# Substitutions in a minibinder designed against Cmr5

The target was the CRISPR type III-B/RAMP module-associated protein Cmr5 from Methanomicrobiales.

Target sequence: MPKNNVLTRNQVRAKIAYNLVSSPEAKGDKDYPKLAKKFPALVHTCGLAQAIAFVRAKEGDTGTVYLNHLSSVMGRSRNDLEERSHSALLPEYQRLSLEAIESASWIKRYAEALLKESEP

Starting binder sequence: MTAYQEVRKLFFEILMKLFDNGKEDSPEALEEFYKELMEVIKEYAGKLSEDERRYLERIAEKTYKALQ

A model of the two together, with the target as the first chain:
Amino acid sequence: MPKNNVLTRNQVRAKIAYNLVSSPEAKGDKDYPKLAKKFPALVHTCGLAQAIAFVRAKEGDTGTVYLNHLSSVMGRSRNDLEERSHSALLPEYQRLSLEAIESASWIKRYAEALLKESEP
Amino acid sequence: MTAYQEVRKLFFEILMKLFDNGKEDSPEALEEFYKELMEVIKEYAGKLSEDERRYLERIAEKTYKALQ
């Protein structure tokens, strides 16, 4: 059956990530692109829940902005992301972790592309 | 703490060292980072199951690729 004009989930994530990375709070924060580069590696190394906890504990205001952006790209509220990362049973937790990695990868890619282009 | 848990802890510490030194943008530092992770796995190989070793190698590879 032909599909008309329905964006894939990944296209939706890319569009949201582009808009959020273009925002003044991201463009005005030299630490934001640094965190965006680090976060996917944190999830791979220590897991989603621990990566979120690390960002909350160590990244200050930049971390708050980043996690708000991440949850938005994932199509979730900040509270839902955090609650599900602690409460989800293994199958949902694994899916949530993949969603977070894919969303964080879009944020990282746009931070590298857009922030470099907007600063010359 | 199991050998697996020790390796995961060392992976995290090595990653934090890379970040603290600001070297995540250096291809040479990333290659040294990856080699350091693999050396930790090798050091603990006698205490890890084959499944644990392969999983840790996958973590190291995914982490390295995510930083590129």

All structures and binding effects reported here were predicted by computation, and none was measured experimentally.

## Helices 1 and 3 against the target's 37–46 stretch

The first step, Lys62Met in binder helix 3, ranked far lower than the starting design, which served as the reference. Lys62 had rested against target His44, whereas the variant could not be placed reliably. Methionine retains a long, flexible chain but drops the charge, and this one contact did not explain so large a loss.

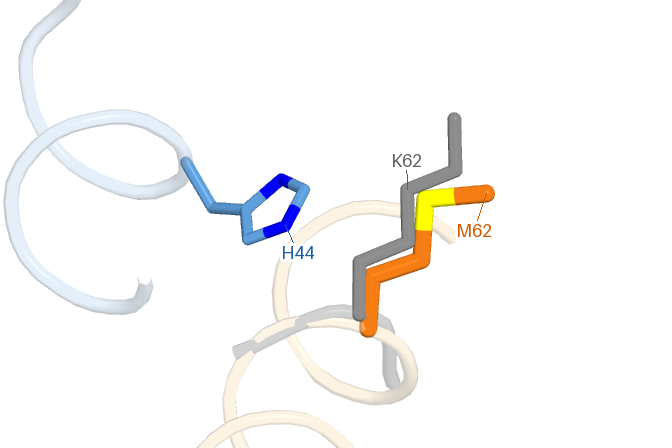
Lys62Met beside target His44, overlaid on the reference pose, with the old side chain gray, the new one orange and target residues blue. These views use one predicted model apiece and draw its polar contacts as dashes; the description keeps to bonds found in a majority of the models.

Ala66Gly, a turn further along, weakened predicted binding. The alanine had fitted against target Pro40 and Ala41, while glycine only grazed target Lys108. Binder Thr63 also exchanged its hydrogen bond to target Thr45 for simple packing. Removing the methyl group probably left a gap and may have loosened the helix.

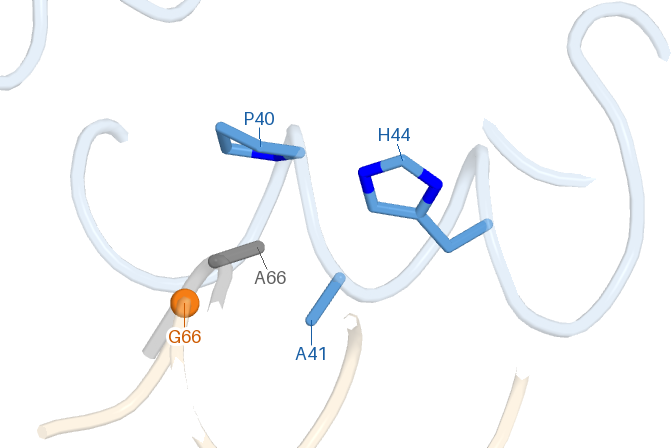
Ala66Gly with target Pro40, Ala41 and His44.

With Phe11Lys in helix 1, the modelled interface deteriorated sharply, and no dependable binding geometry emerged. Phe11 had only brushed target Thr45, so the ring may have mattered more for the binder's own packing, where a charge would be a poor replacement.

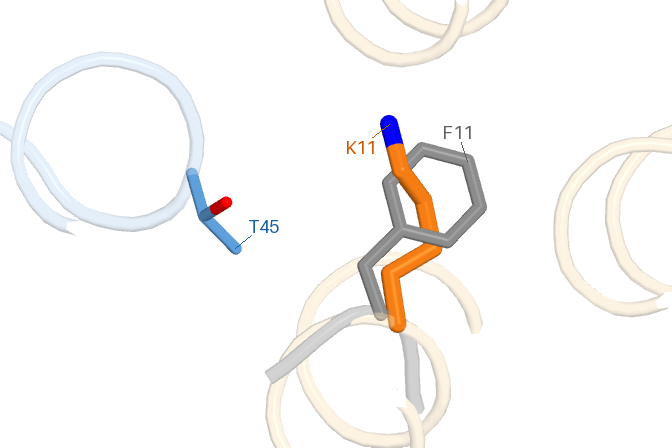
Phe11Lys near target Thr45, overlaid on the reference pose.

The fourth step combined Leu15Trp, Lys62Ser and Ala66Trp and ranked far lower. The original residues had lain against target Leu42 and Thr45, His44, and Pro40 and Ala41, respectively. The variant's placement was uncertain. Crowding by the tryptophans was plausible, but no single substitution could be blamed.

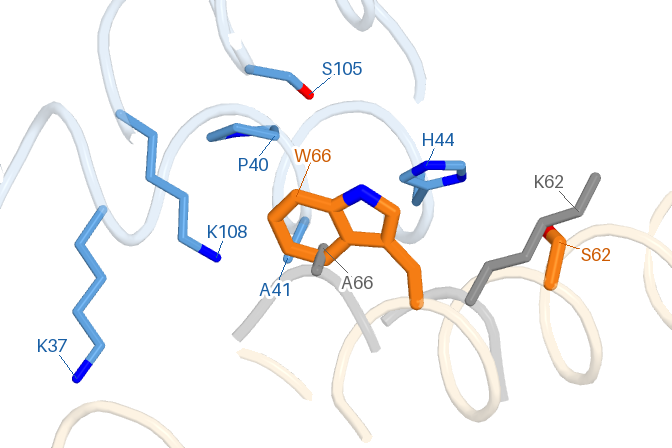
Ala66Trp and Lys62Ser with target Lys37, Pro40, Ala41, His44, Ser105 and Lys108.

Arg8His, Leu15Tyr and Ala66Tyr together were predicted to be very harmful, leaving no trustworthy complex. Arg8, in helix 1, had hydrogen-bonded to the backbone of target Thr45, which the shorter histidine might not reach. Large rings again replaced closely fitted aliphatic side chains, though these effects could not be separated.

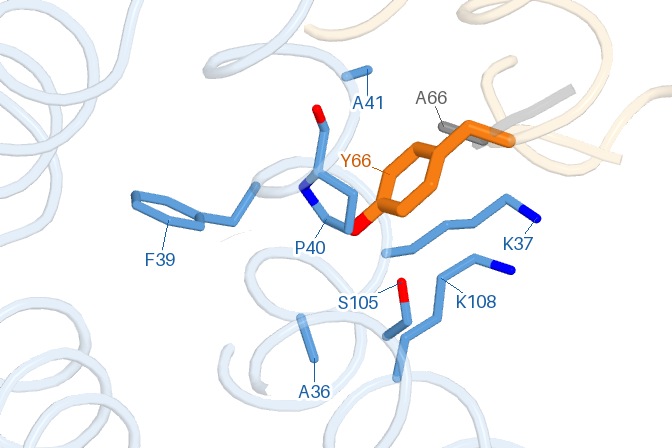
Ala66Tyr overlaid on the reference pose, with target Ala36, Lys37, Phe39, Pro40, Ala41, Ser105 and Lys108.

Predicted binding was also much weaker for Leu67Lys, at the end of helix 3. Leu67 had covered target Ala41 and made a backbone hydrogen bond to target Lys37. The variant found no convincing position, perhaps because it traded nonpolar packing for a positive charge near the target's lysines.

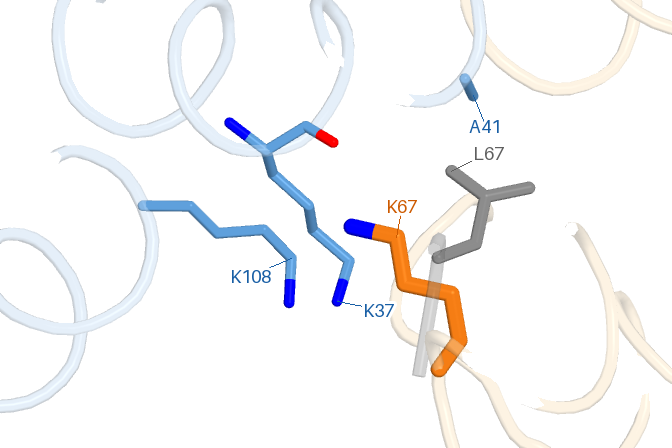
Leu67Lys overlaid on the reference pose, with target Lys37, Ala41 and Lys108.

Arg8Trp, Met16Ala and Thr63Asp, introduced together, ranked far below the reference and gave no reliable arrangement. Besides replacing the arginine, they shortened Met16 of helix 1, which had touched target Phe54. They also put a charge where Thr63 had packed against target Ala41 and hydrogen-bonded to Thr45. Any of these could have contributed.

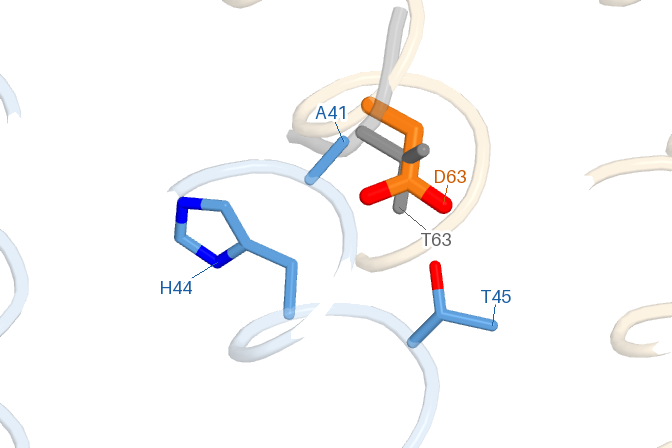
Thr63Asp overlaid on the reference pose, with target Ala41, His44 and Thr45.

Lys62Val made the modelled interface much worse, with the binder's position unresolved. Valine is short, branched and poorly suited to helices, so it may have been unable to lie along target His44 as lysine had.

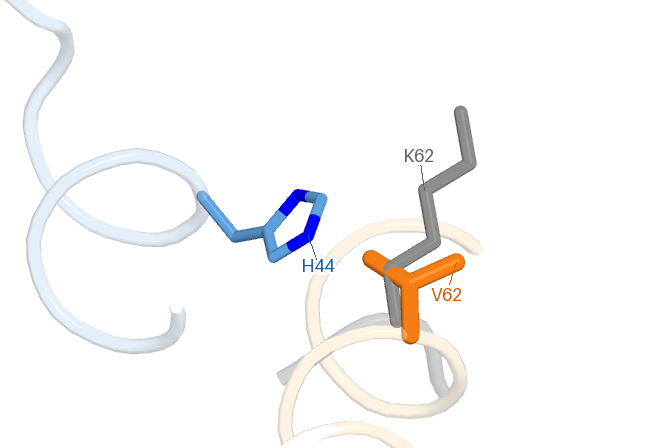
Lys62Val beside target His44, overlaid on the reference pose.

Arg8Phe alone was predicted to be strongly harmful and yielded no credible complex. A phenyl ring cannot donate a hydrogen bond to the backbone of target Thr45, which suggested that position 8 needed a long polar side chain.

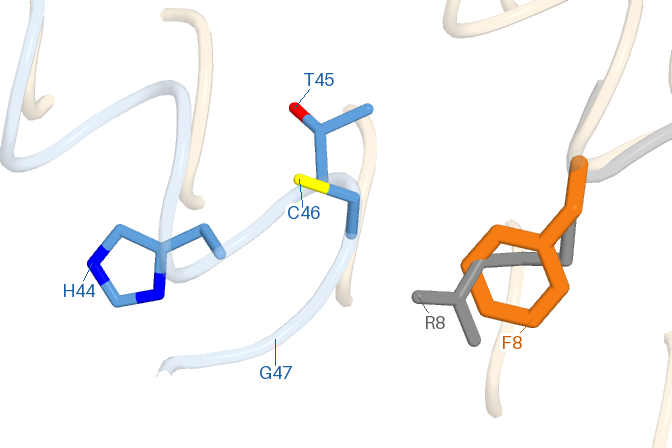
Arg8Phe overlaid on the reference pose, with target His44, Thr45, Cys46 and Gly47.

Phe19Asp, in helix 1, ranked far lower and could not be positioned with confidence. Phe19 had lain across target Lys38 and Leu42. Although aspartate might pair with a lysine, the outcome suggested that this site wanted nonpolar cover. The starting design remained the reference.

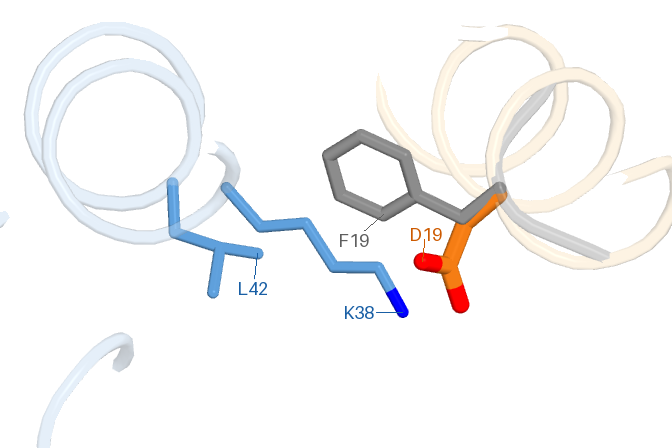
Phe19Asp overlaid on the reference pose, with target Lys38 and Leu42.

## The binder's outer positions, loop and contact helices

Gln5Glu strengthened predicted binding and became the reference. Neither residue touched the target consistently, so the contacts did not explain the gain. A negative charge near the start of helix 1 might have stabilized that helix or complemented the lysine-rich target surface from a distance.

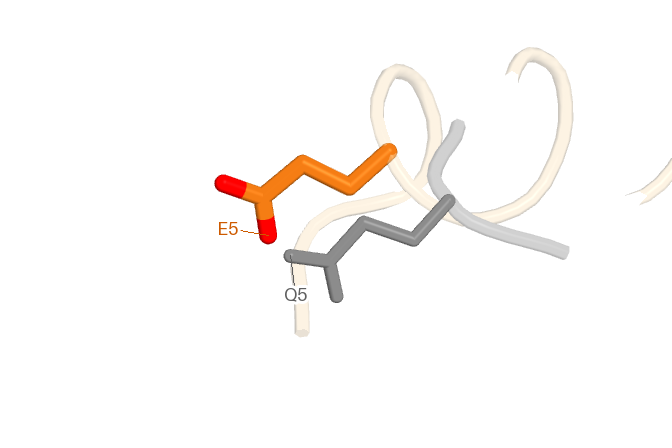
Gln5Glu, with no target residue close enough to be drawn.

Repeated on this background, Lys62Met was predicted to be harmless but offered no gain and was not kept. Methionine lay against target His44 as lysine had, so the charge appeared dispensable. The contrast with the first step suggested that the starting design's modelled pose had been fragile, which may have magnified the other early losses.

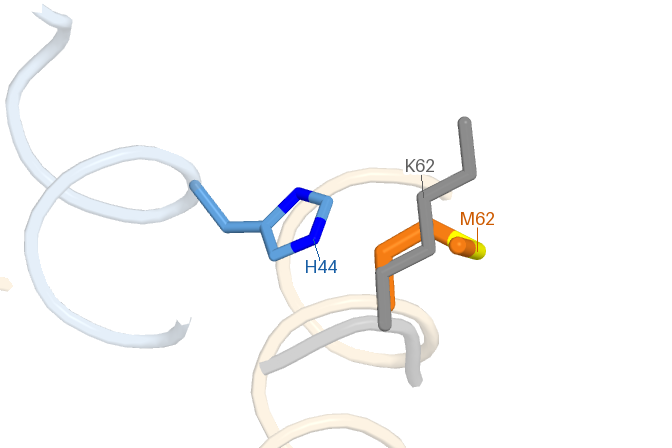
Lys62Met beside target His44.

The modelled interface deteriorated with Glu24Asp, in the loop after helix 1. Glu24 had lightly touched target Lys38, but the shorter aspartate made no lasting contact. The neighbouring binder Asp25 also lost its salt bridge to target Lys37. With the charge unchanged, reach or loop shape seemed to be responsible.

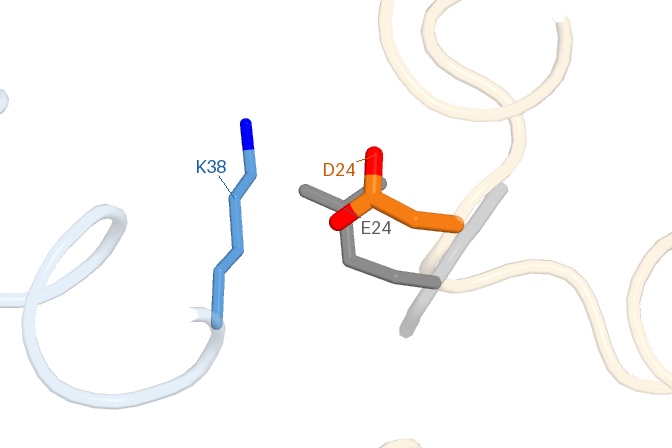
Glu24Asp near target Lys38.

Lys62Arg left the ranking essentially unchanged and was not adopted. Arginine also rested on target His44, consistent with a site that accepted long, flexible side chains.

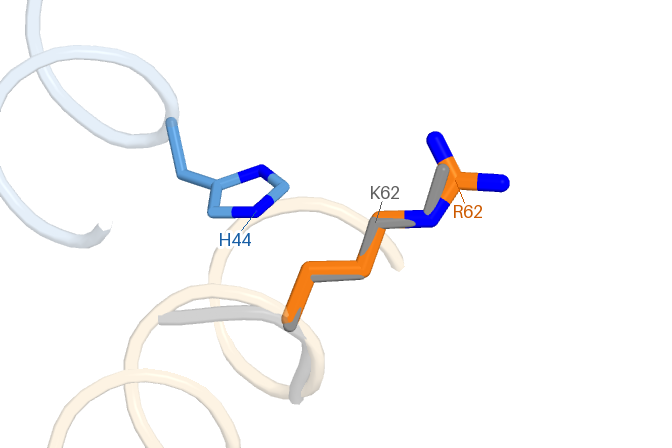
Lys62Arg beside target His44.

Leu15Met, Phe19Tyr and Thr63Phe in combination greatly weakened predicted binding, and the complex became uncertain. The original residues had packed against target Leu42 and Thr45, Lys38 and Leu42, and Ala41, respectively. A ring in place of the small Thr63 was the most drastic change, but its effect was not isolated.

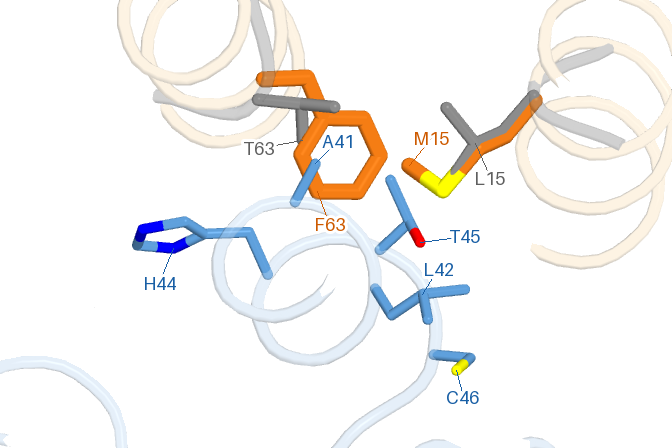
Thr63Phe and Leu15Met overlaid on the reference pose, with target Ala41, Leu42, His44, Thr45 and Cys46.

## Helix 2 and the surroundings of target His44, Thr45 and Cys46

Leu37Tyr, in binder helix 2, ranked higher and joined Gln5Glu in the reference. The leucine had made no regular contact with the target, whereas tyrosine hydrogen-bonded to target Thr45. Its longer, hydroxyl-tipped side chain apparently brought helix 2 within reach of a residue already engaged by the other helices.

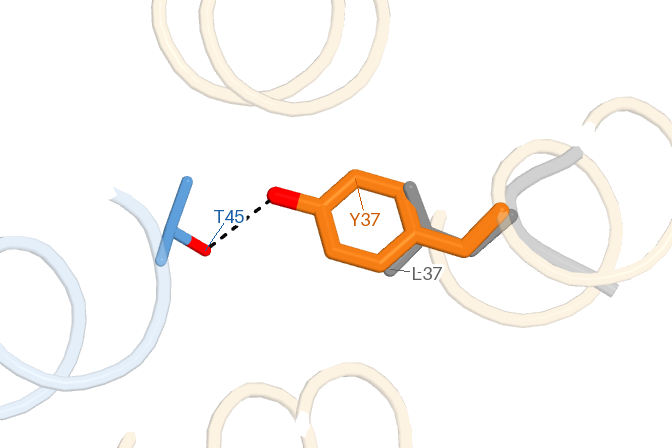
Leu37Tyr with target Thr45.

Phe12Thr, Arg53Lys and Arg54Ala together improved the modelled interface and were all carried forward. In helix 1, Phe12 had packed against target Cys46 and Phe54, and threonine kept only the Cys46 contact. Binder positions 53 and 54, in helix 3, made no stable target contact before or after. Binder Ala66 gained a backbone hydrogen bond to target Lys108. A small shift in seating or the reduced positive charge might have helped, but the credit could not be assigned.

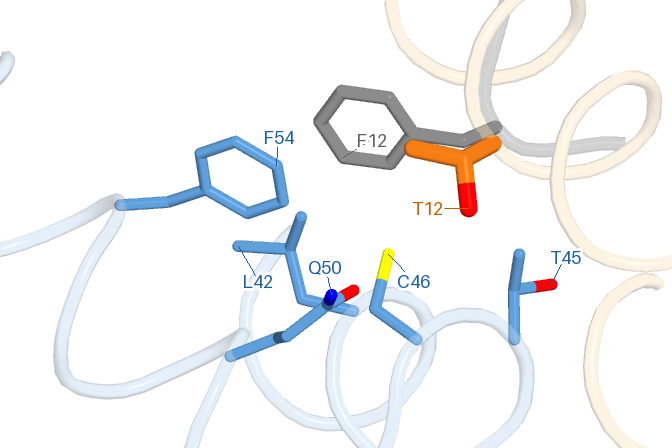
Phe12Thr with target Leu42, Thr45, Cys46, Gln50 and Phe54.

Val40Ala, in helix 2, made no appreciable difference to predicted binding and was not retained. Neither side chain engaged the target consistently, and the lost bulk was apparently tolerated.

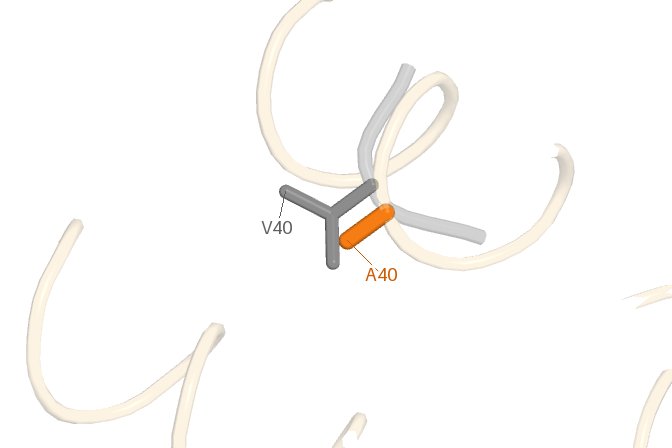
Val40Ala, with no target residue close enough to be drawn.

Tried once more, Lys62Met ranked about level with the reference, so lysine stayed. Methionine preserved the packing against target His44. Binder Leu67 lost its backbone hydrogen bond to target Lys37, at no evident cost.

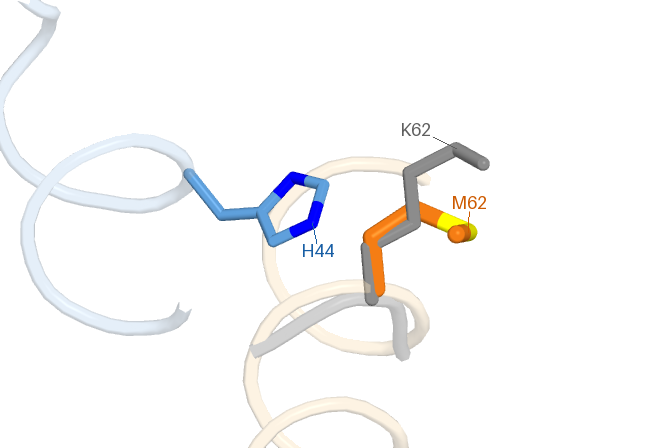
Lys62Met next to target His44.

## The resulting complex

The best design carried Gln5Glu, Phe12Thr, Leu37Tyr, Arg53Lys and Arg54Ala. It ranked far higher than the starting design, and its interface was predicted with confidence.

Final binder sequence: MTAYEEVRKLFTEILMKLFDNGKEDSPEALEEFYKEYMEVIKEYAGKLSEDEKAYLERIAEKTYKALQ

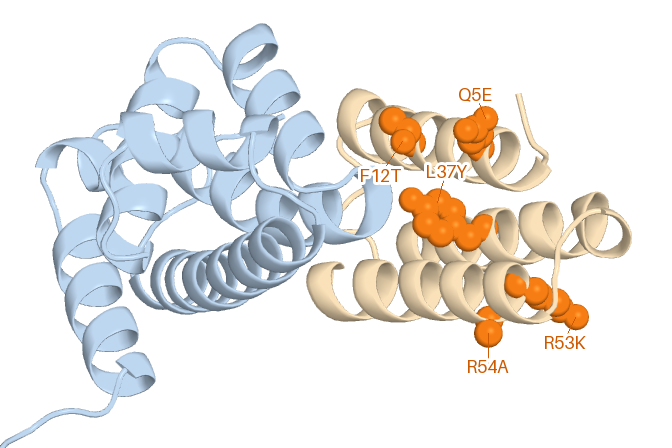
The whole final complex, with the target pale blue, the binder pale orange and side chains that differ from the start shown as orange spheres.

## What the Cmr5 surface asks of a binder

The predictions favored a binder that surrounded target Thr45 with hydrogen-bonding groups: Arg8 to its backbone, together with Tyr37 and Thr63. Around these, they favored closely fitted nonpolar side chains, with binder Leu15 and Phe19 over target Leu42, and Ala66 and Leu67 over the target's Pro40–Ala41 patch. A small threonine at binder position 12 sufficed against target Cys46.

At the rim, the models favored acidic Glu24 and Asp25 facing target Lys37 and Lys38, as well as Glu5 outside the contact area. Binder position 62 accepted lysine, arginine or methionine against target His44 once Glu5 was present.

The predictions disfavored charges at binder positions 11, 19 and 67, phenylalanine at 8, valine at 62, and shortening of Glu24 or Ala66. Large rings at 15, 63 and 66 also appeared only in much lower-ranked designs, although always alongside other substitutions. Most of the severe losses arose on the apparently fragile starting design, so their size warrants caution.